# Designing a minibinder for a RanBP1 domain containing protein

The target is a RanBP1 domain containing protein from Parabasalia.

Target sequence: MSISSESNEPLPEEFPPIAEVPNADTDEEELFANKAILFIFNREKNEWIDRGTGELKILKNPDTGYVRIIMRQNQTYVVRANHQIPYLGSLHVLDETNREFSWTAYDFTDTKEPENREMFAVRFSLPDIATAFKTAFEAGQAANKELMDN

Starting binder: MMSKAEIKRRARRILEESKRMSDEELFDELEDVRDAIAALGEDADAEIAEQGRRLKELTREAFIGQSR

Predicted starting complex, target first:
């Protein structure tokens, strides 16, 4: 029983359109927010690339119920991640202290129609913060799956 | 807004003393200094730009590389 996404695409169909608005989170319910360091995997170099530092948030849209991740770099407000939490697949733990995770998602930061999945990794400063992230991420997966199934 | 002089001082400390810093302190200092460098954009001088590159490399090695 493993629909886990170790190497599988989490979603074959399109995500619902998400407007990439720098302050859209003012209308959304904040399920998680904390300082984070983000990485993105570069397949050409086969290595993790620094994607920035800033406040990572998990937000729930009050109108649709869908849950997404958004991260803006502090001070510059550049969006570094913006995507619906994938409702299939798993959050992977990368380190033994449970402070680093990875996941795959179709990201809208640089495009309105993502063509490829991106693999992200995140690091938090403390294990308690990381646990809160994991809890909110998995709750968002469940919520998004419920919406897709109904 | 962090001045260029402060950026250089704090970046130098991180690059020279990271192994003596706790993970939480290192995380916080890296975030603060790297964000300040990013905010300068093209106003960064050559020393600050080089420090920014070295800080990004240190961040990857310290956290995503898992061996430290």

All structures and binding outcomes here are computer predictions from a model of the interface, not measurements.

## Helix 2 and the binder's terminal loop

Judge the binder variant F63L: does predicted binding to the target drop?

Prediction: Yes, it drops sharply relative to the parent, meaning the best design so far. In the binder's terminal loop, F63 rests against target I37 and R123. With leucine there, the binder cannot be placed reliably, perhaps because a branched side chain fits poorly where a flat ring lay.

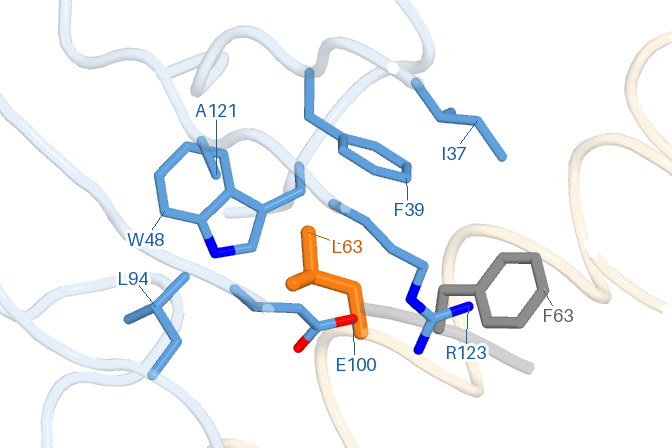
F63L near target I37 and R123, with the old side chain gray, the new one orange and target residues blue. These views use one predicted model apiece and draw its polar contacts as dashes; the text goes by what most predictions agree on, which may be fewer bonds.

Is the variant with F27L, D28W and A36T predicted to bind less or more avidly than the parent?

Prediction: Far less avidly. All three mutations lie in helix 2, where F27 fits against target K35, A36, I37, R123, F124 and S125, while binder D28 and A36 hardly engage. No dependable complex emerges. Losing the ring is a plausible cause, but the mutations cannot be separated.

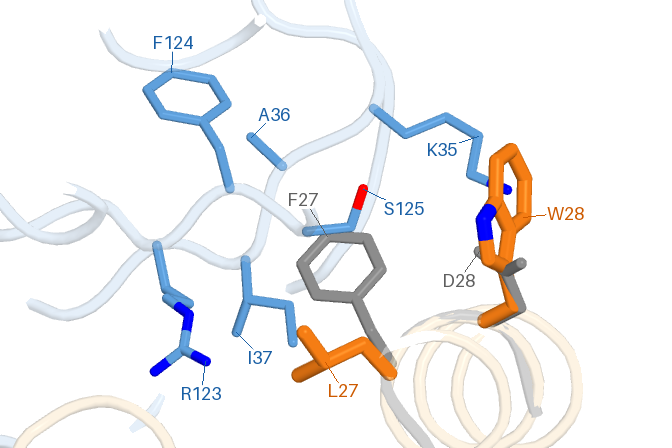
F27L and D28W, overlaid on the parent's pose, near target K35, I37 and F124.

Classify the modelled effect of E24I, D35P and F63Y on affinity: enhancing, neutral or detrimental?

Prediction: Strongly detrimental. In the parent, E24 touches target L126, D35 hydrogen-bonds to target T53 and N74, and F63 meets target I37 and R123. The variant's placement is uncertain. Proline may distort helix 2, though either other mutation could contribute.

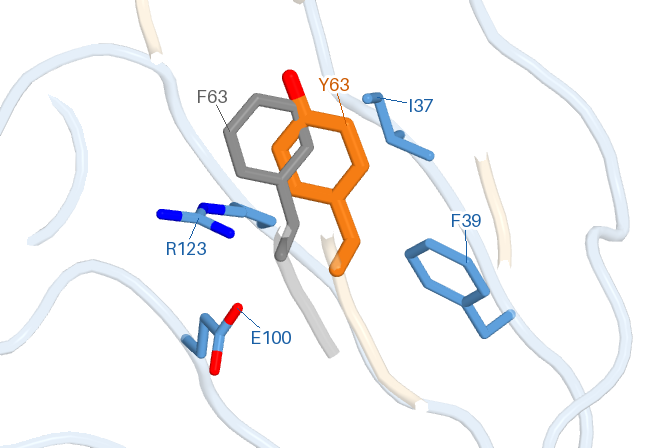
F63Y beside target I37, F39, E100 and R123.

Which tag fits the predicted binding of R34H: better, worse or tie?

Prediction: Worse, by far. From helix 2, R34 forms a salt bridge with target D50. Histidine is shorter and mostly uncharged, so it probably cannot replace that link, and the variant finds no convincing pose.

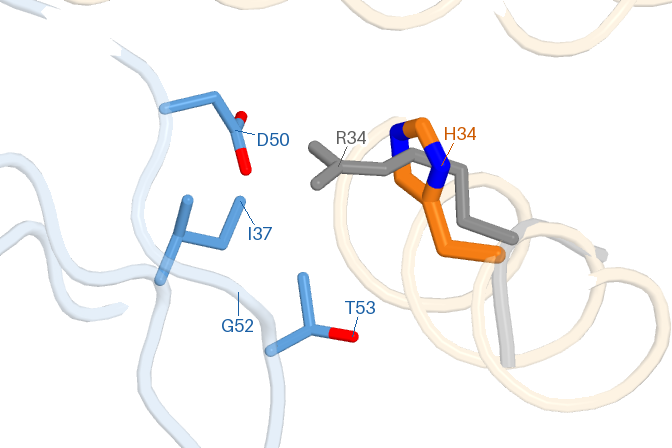
R34H, overlaid on the parent's pose, near target D50 and T53.

By your best estimate, does D28S strengthen, weaken or preserve binding?

Prediction: It weakens binding, by this estimate. Neither side chain holds a steady contact with the target, and binder D35 even gains one with target Q75. The contacts do not explain this loss.

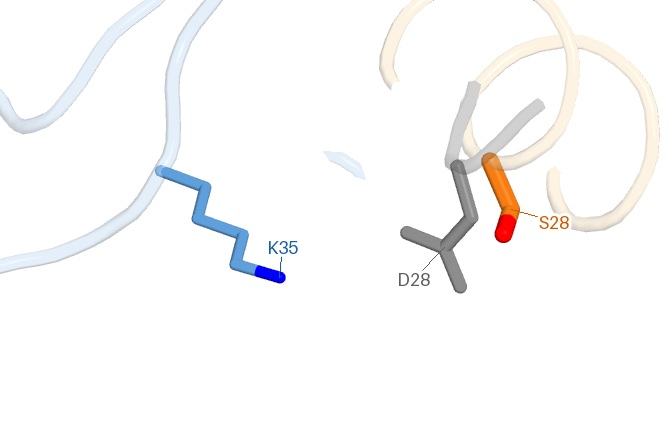
D28S near target K35.

Judge the variant with E24W, F27D and I64L: does predicted binding fall?

Prediction: Yes, steeply. The mutations alter the residues facing target L126, the patch around target I37 and F124, and target F39 and W48, respectively. No reliable pose remains. A charge in place of the F27 ring looks costly, but it is not tested alone.

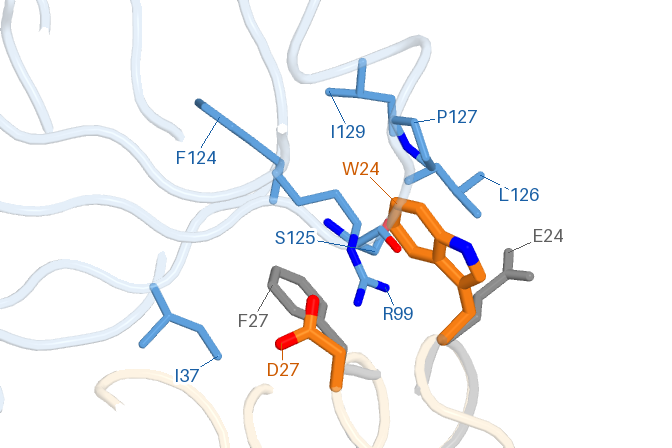
F27D and E24W, overlaid on the parent's pose, near target I37, F124 and L126.

## Across the target's strands

Is E31F expected to bind less or more avidly than the parent, which is still the starting design?

Prediction: Far more avidly. In helix 2, E31 makes a salt bridge with target K35 and a hydrogen bond to target N74. F31 instead lies across target K35, A36, T53 and G54, suggesting that this surface favors nonpolar cover. Binder D32 takes over the salt bridge, and binder R34 gains contact with target T53. This variant becomes the parent.

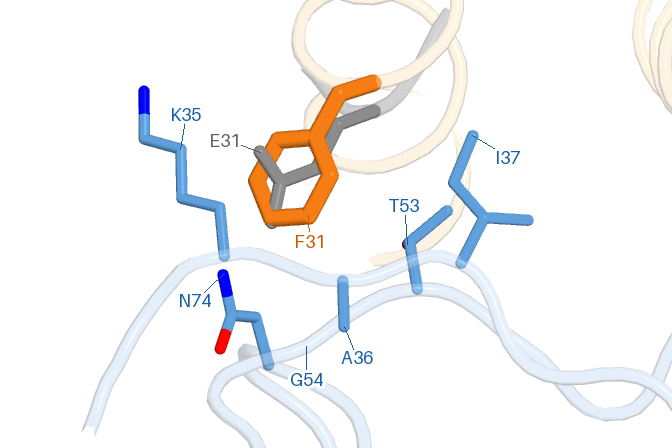
E31F among target K35, A36, T53, G54 and N74.

Is the computed effect of I64S on affinity enhancing, neutral or detrimental?

Prediction: Detrimental. The binder's loop residue I64 leans on target F39 and W48, which serine only grazes. Reduced hydrophobic contact is the likely cost, although binder F63 now reaches target F39.

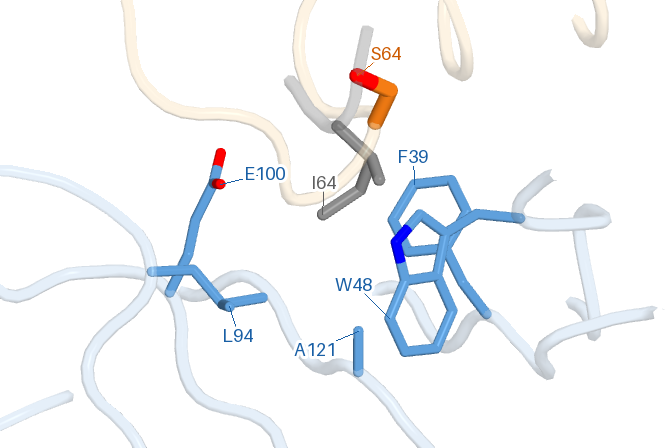
I64S beside target F39 and W48.

How would you tag R34T for predicted binding: better, worse or tie?

Prediction: Worse. Threonine keeps contact with target T53 but gives up the salt bridge to target D50, and the bridge from binder D32 to target K35 also goes. New hydrogen bonds elsewhere apparently do not compensate. As with R34H, arginine's reach and charge seem to matter.

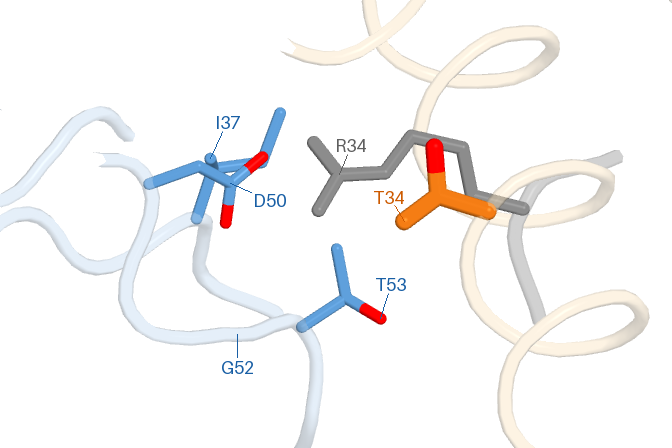
R34T near target D50 and T53.

Would you estimate that T59H strengthens, weakens or preserves binding?

Prediction: It weakens binding greatly. In helix 3, T59 nestles against target I37 and F39, and histidine retains only the first. Binder K56 loses target D50 and binder F63 shifts off target I37, suggesting that the larger side chain disturbs its neighbors.

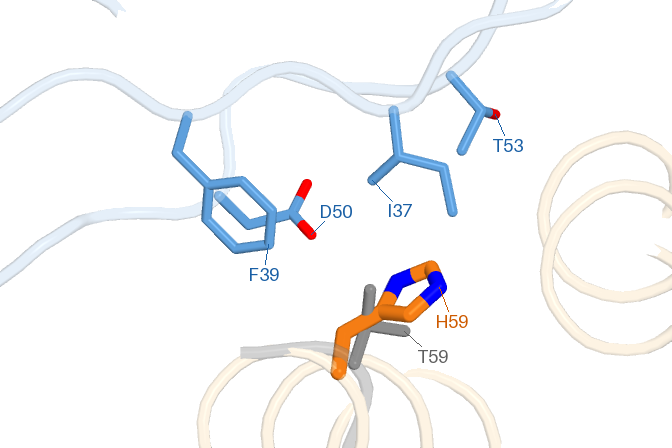
T59H beside target I37, F39 and D50.

Judge F27I, D28T and R34H together: does modelled binding drop?

Prediction: Yes, it drops a long way, leaving no trustworthy pose. D28 only brushes target S125, but the other mutations remove the broadly contacting F27 ring and the arginine paired with target D50. R34H was damaging alone in the starting design, so the loss cannot be pinned on F27I.

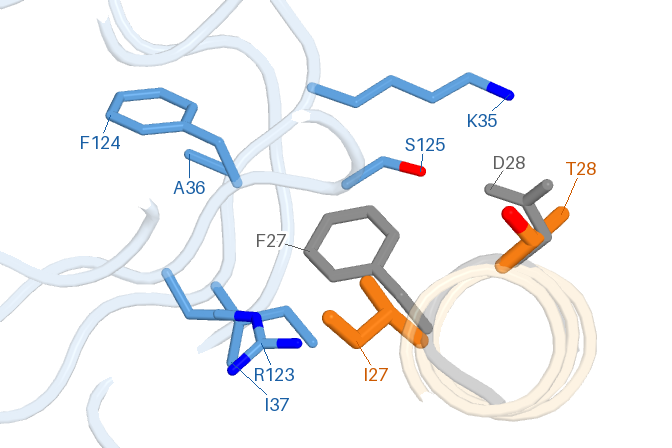
F27I and D28T, overlaid on the parent's pose, near target K35, F124 and S125.

## The binder's rings around target I37

Is F31Q predicted to bind less or more avidly than the parent?

Prediction: Less avidly. Glutamine hydrogen-bonds to the backbone of target A36 and G54 and still touches target T53. However, the ring's contact with target K35 disappears, as does binder D32's salt bridge. Polar bonds seem a poor exchange for nonpolar cover here.

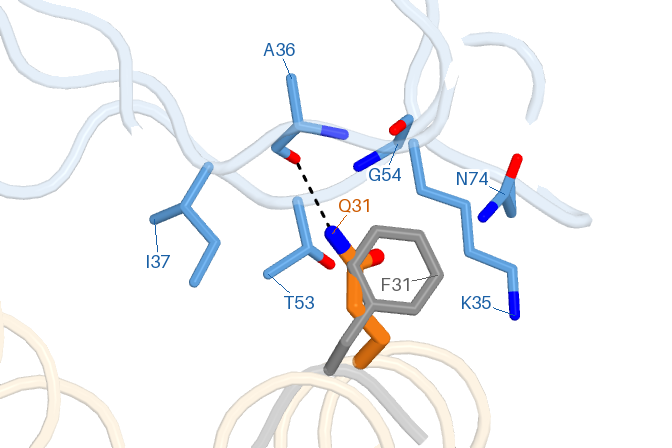
F31Q among target K35, A36, T53 and G54.

Classify F27Y by its predicted effect on affinity: enhancing, neutral or detrimental?

Prediction: Detrimental. Tyrosine keeps much of phenylalanine's packing and hydrogen-bonds to the backbone of target K35 and R123. Yet packing against target K35 and A36 is lost, along with binder D32's salt bridge. The site may accommodate a hydroxyl only at a cost.

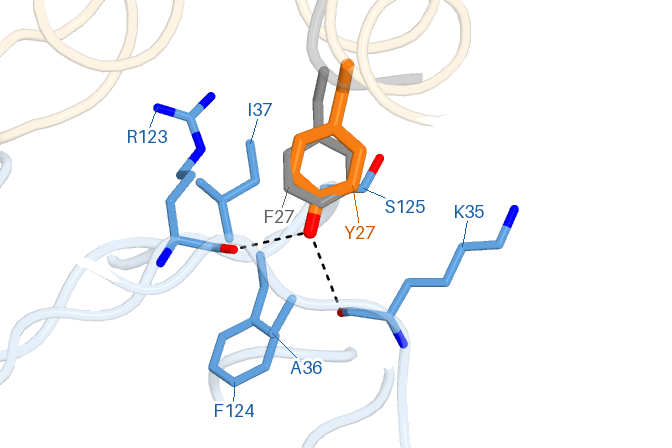
F27Y among target K35, A36, R123 and F124.

Is the predicted binding of F63A better, worse or a tie?

Prediction: Worse. Alanine touches target F39 and R123 but lacks the ring's contact with target I37, probably leaving that surface underfilled. The contacts do not show why leucine fared even worse in the earlier parent.

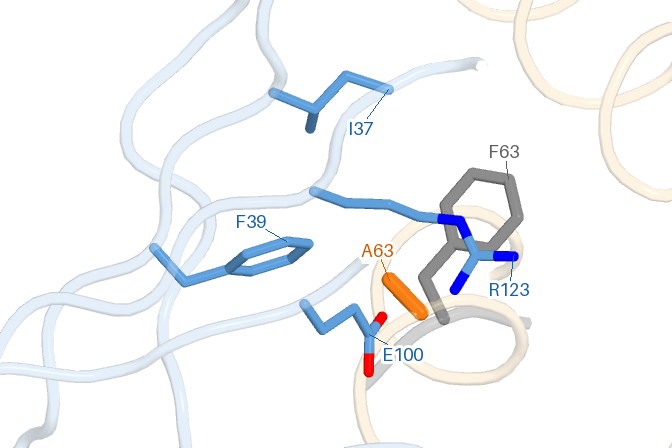
F63A beside target I37, F39 and R123.

What is your estimate for F31V: does it strengthen, weaken or preserve binding?

Prediction: It roughly preserves binding. Valine keeps target T53 and trades the ring's other contacts for target I37. Alongside the glutamate and glutamine results, this suggests that hydrophobicity matters more here than aromaticity. The parent keeps F31.

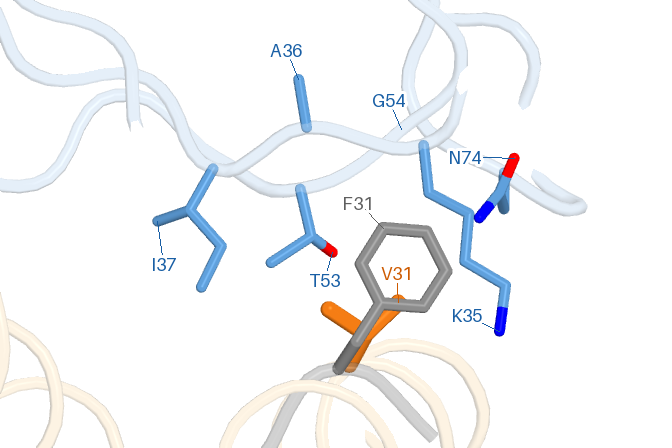
F31V near target K35, I37 and T53.

## Around target N74 and W48

Is the variant with D35E, R60Y and I64S expected to bind less or more avidly than the parent?

Prediction: More avidly, and all three mutations carry forward. Where D35 only rested on target N74, the longer E35 hydrogen-bonds to target T53 and the backbone of target G54, N74 and Q75. In helix 3, R60Y exchanges a salt bridge with target E47 for contact with target W48. S64 leaves target F39 and W48 to binder F63 and hydrogen-bonds to target E100. I64S alone was unfavorable, so its effect is either outweighed or changed here, and no single mutation can be credited.

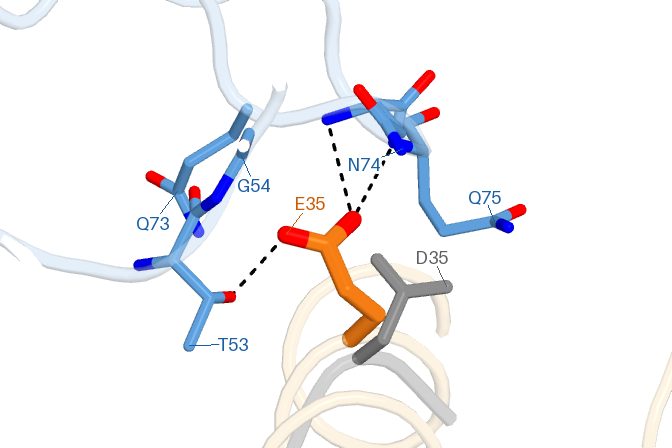
D35E among target T53, G54, Q73, N74 and Q75.

Is the modelled effect of D28E, Y60R and Q66E on affinity enhancing, neutral or detrimental?

Prediction: About neutral, so the parent stays. E28 gains a salt bridge with target K35 and a hydrogen bond to target S125, which D28 merely skimmed. Meanwhile, binder positions 60 and 66 both lose their packing against target W48. The gains and losses may cancel.

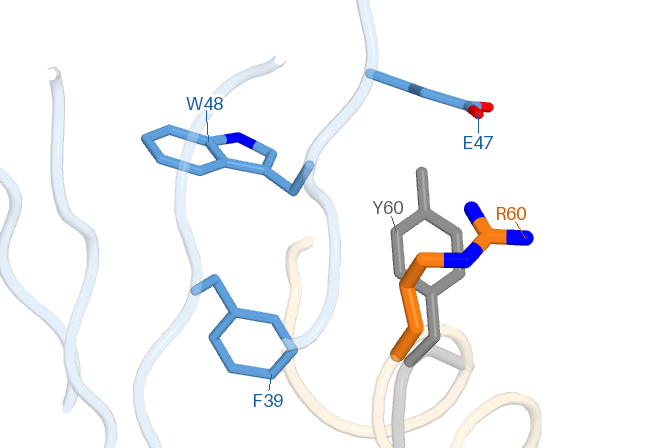
Y60R near target F39, E47 and W48.

Which tag does Q66L earn for predicted binding: better, worse or tie?

Prediction: Better, and the mutation is kept. In the terminal loop, Q66 touches only target W48, whereas leucine reaches target F39, W48 and A121, a nonpolar patch that plausibly suits it. Binder Y60 and F63 leave target W48, with Y60 gaining target F39 and F63 gaining target V122.

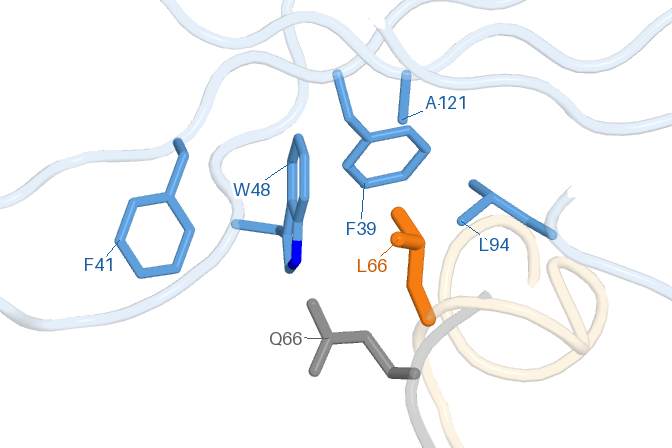
Q66L beside target F39, W48 and A121.

## The whole interface

The best design carries E31F, D35E, R60Y, I64S and Q66L. It is predicted to bind far better than the start, with a confidently modelled interface.

Final binder: MMSKAEIKRRARRILEESKRMSDEELFDELFDVREAIAALGEDADAEIAEQGRRLKELTYEAFSGLSR

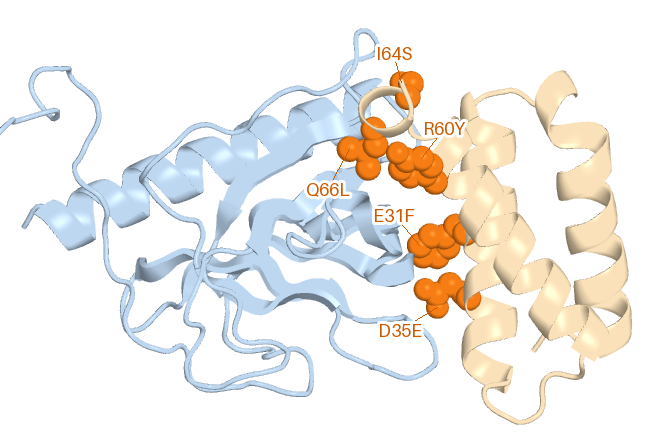
The final complex, with the target pale blue, the binder pale orange and side chains that differ from the start as orange spheres.

On binder helix 2, the predictions favor phenylalanine at 27 against target I37 and F124, a hydrophobic residue such as phenylalanine or valine at 31 over target T53, and arginine at 34 for target D50. Further along the binder, they favor compact threonine at 59, phenylalanine at 63 against target R123, and leucine at 66 against target F39 and W48. Binder E35, Y60 and S64 are supported only as a group.

The predictions argue against the polar replacements tried at 27 and 31, even those that add hydrogen bonds. They also disfavor shortening R34, placing histidine at 59, removing the ring at 63, and introducing serine alone at 28 or 64.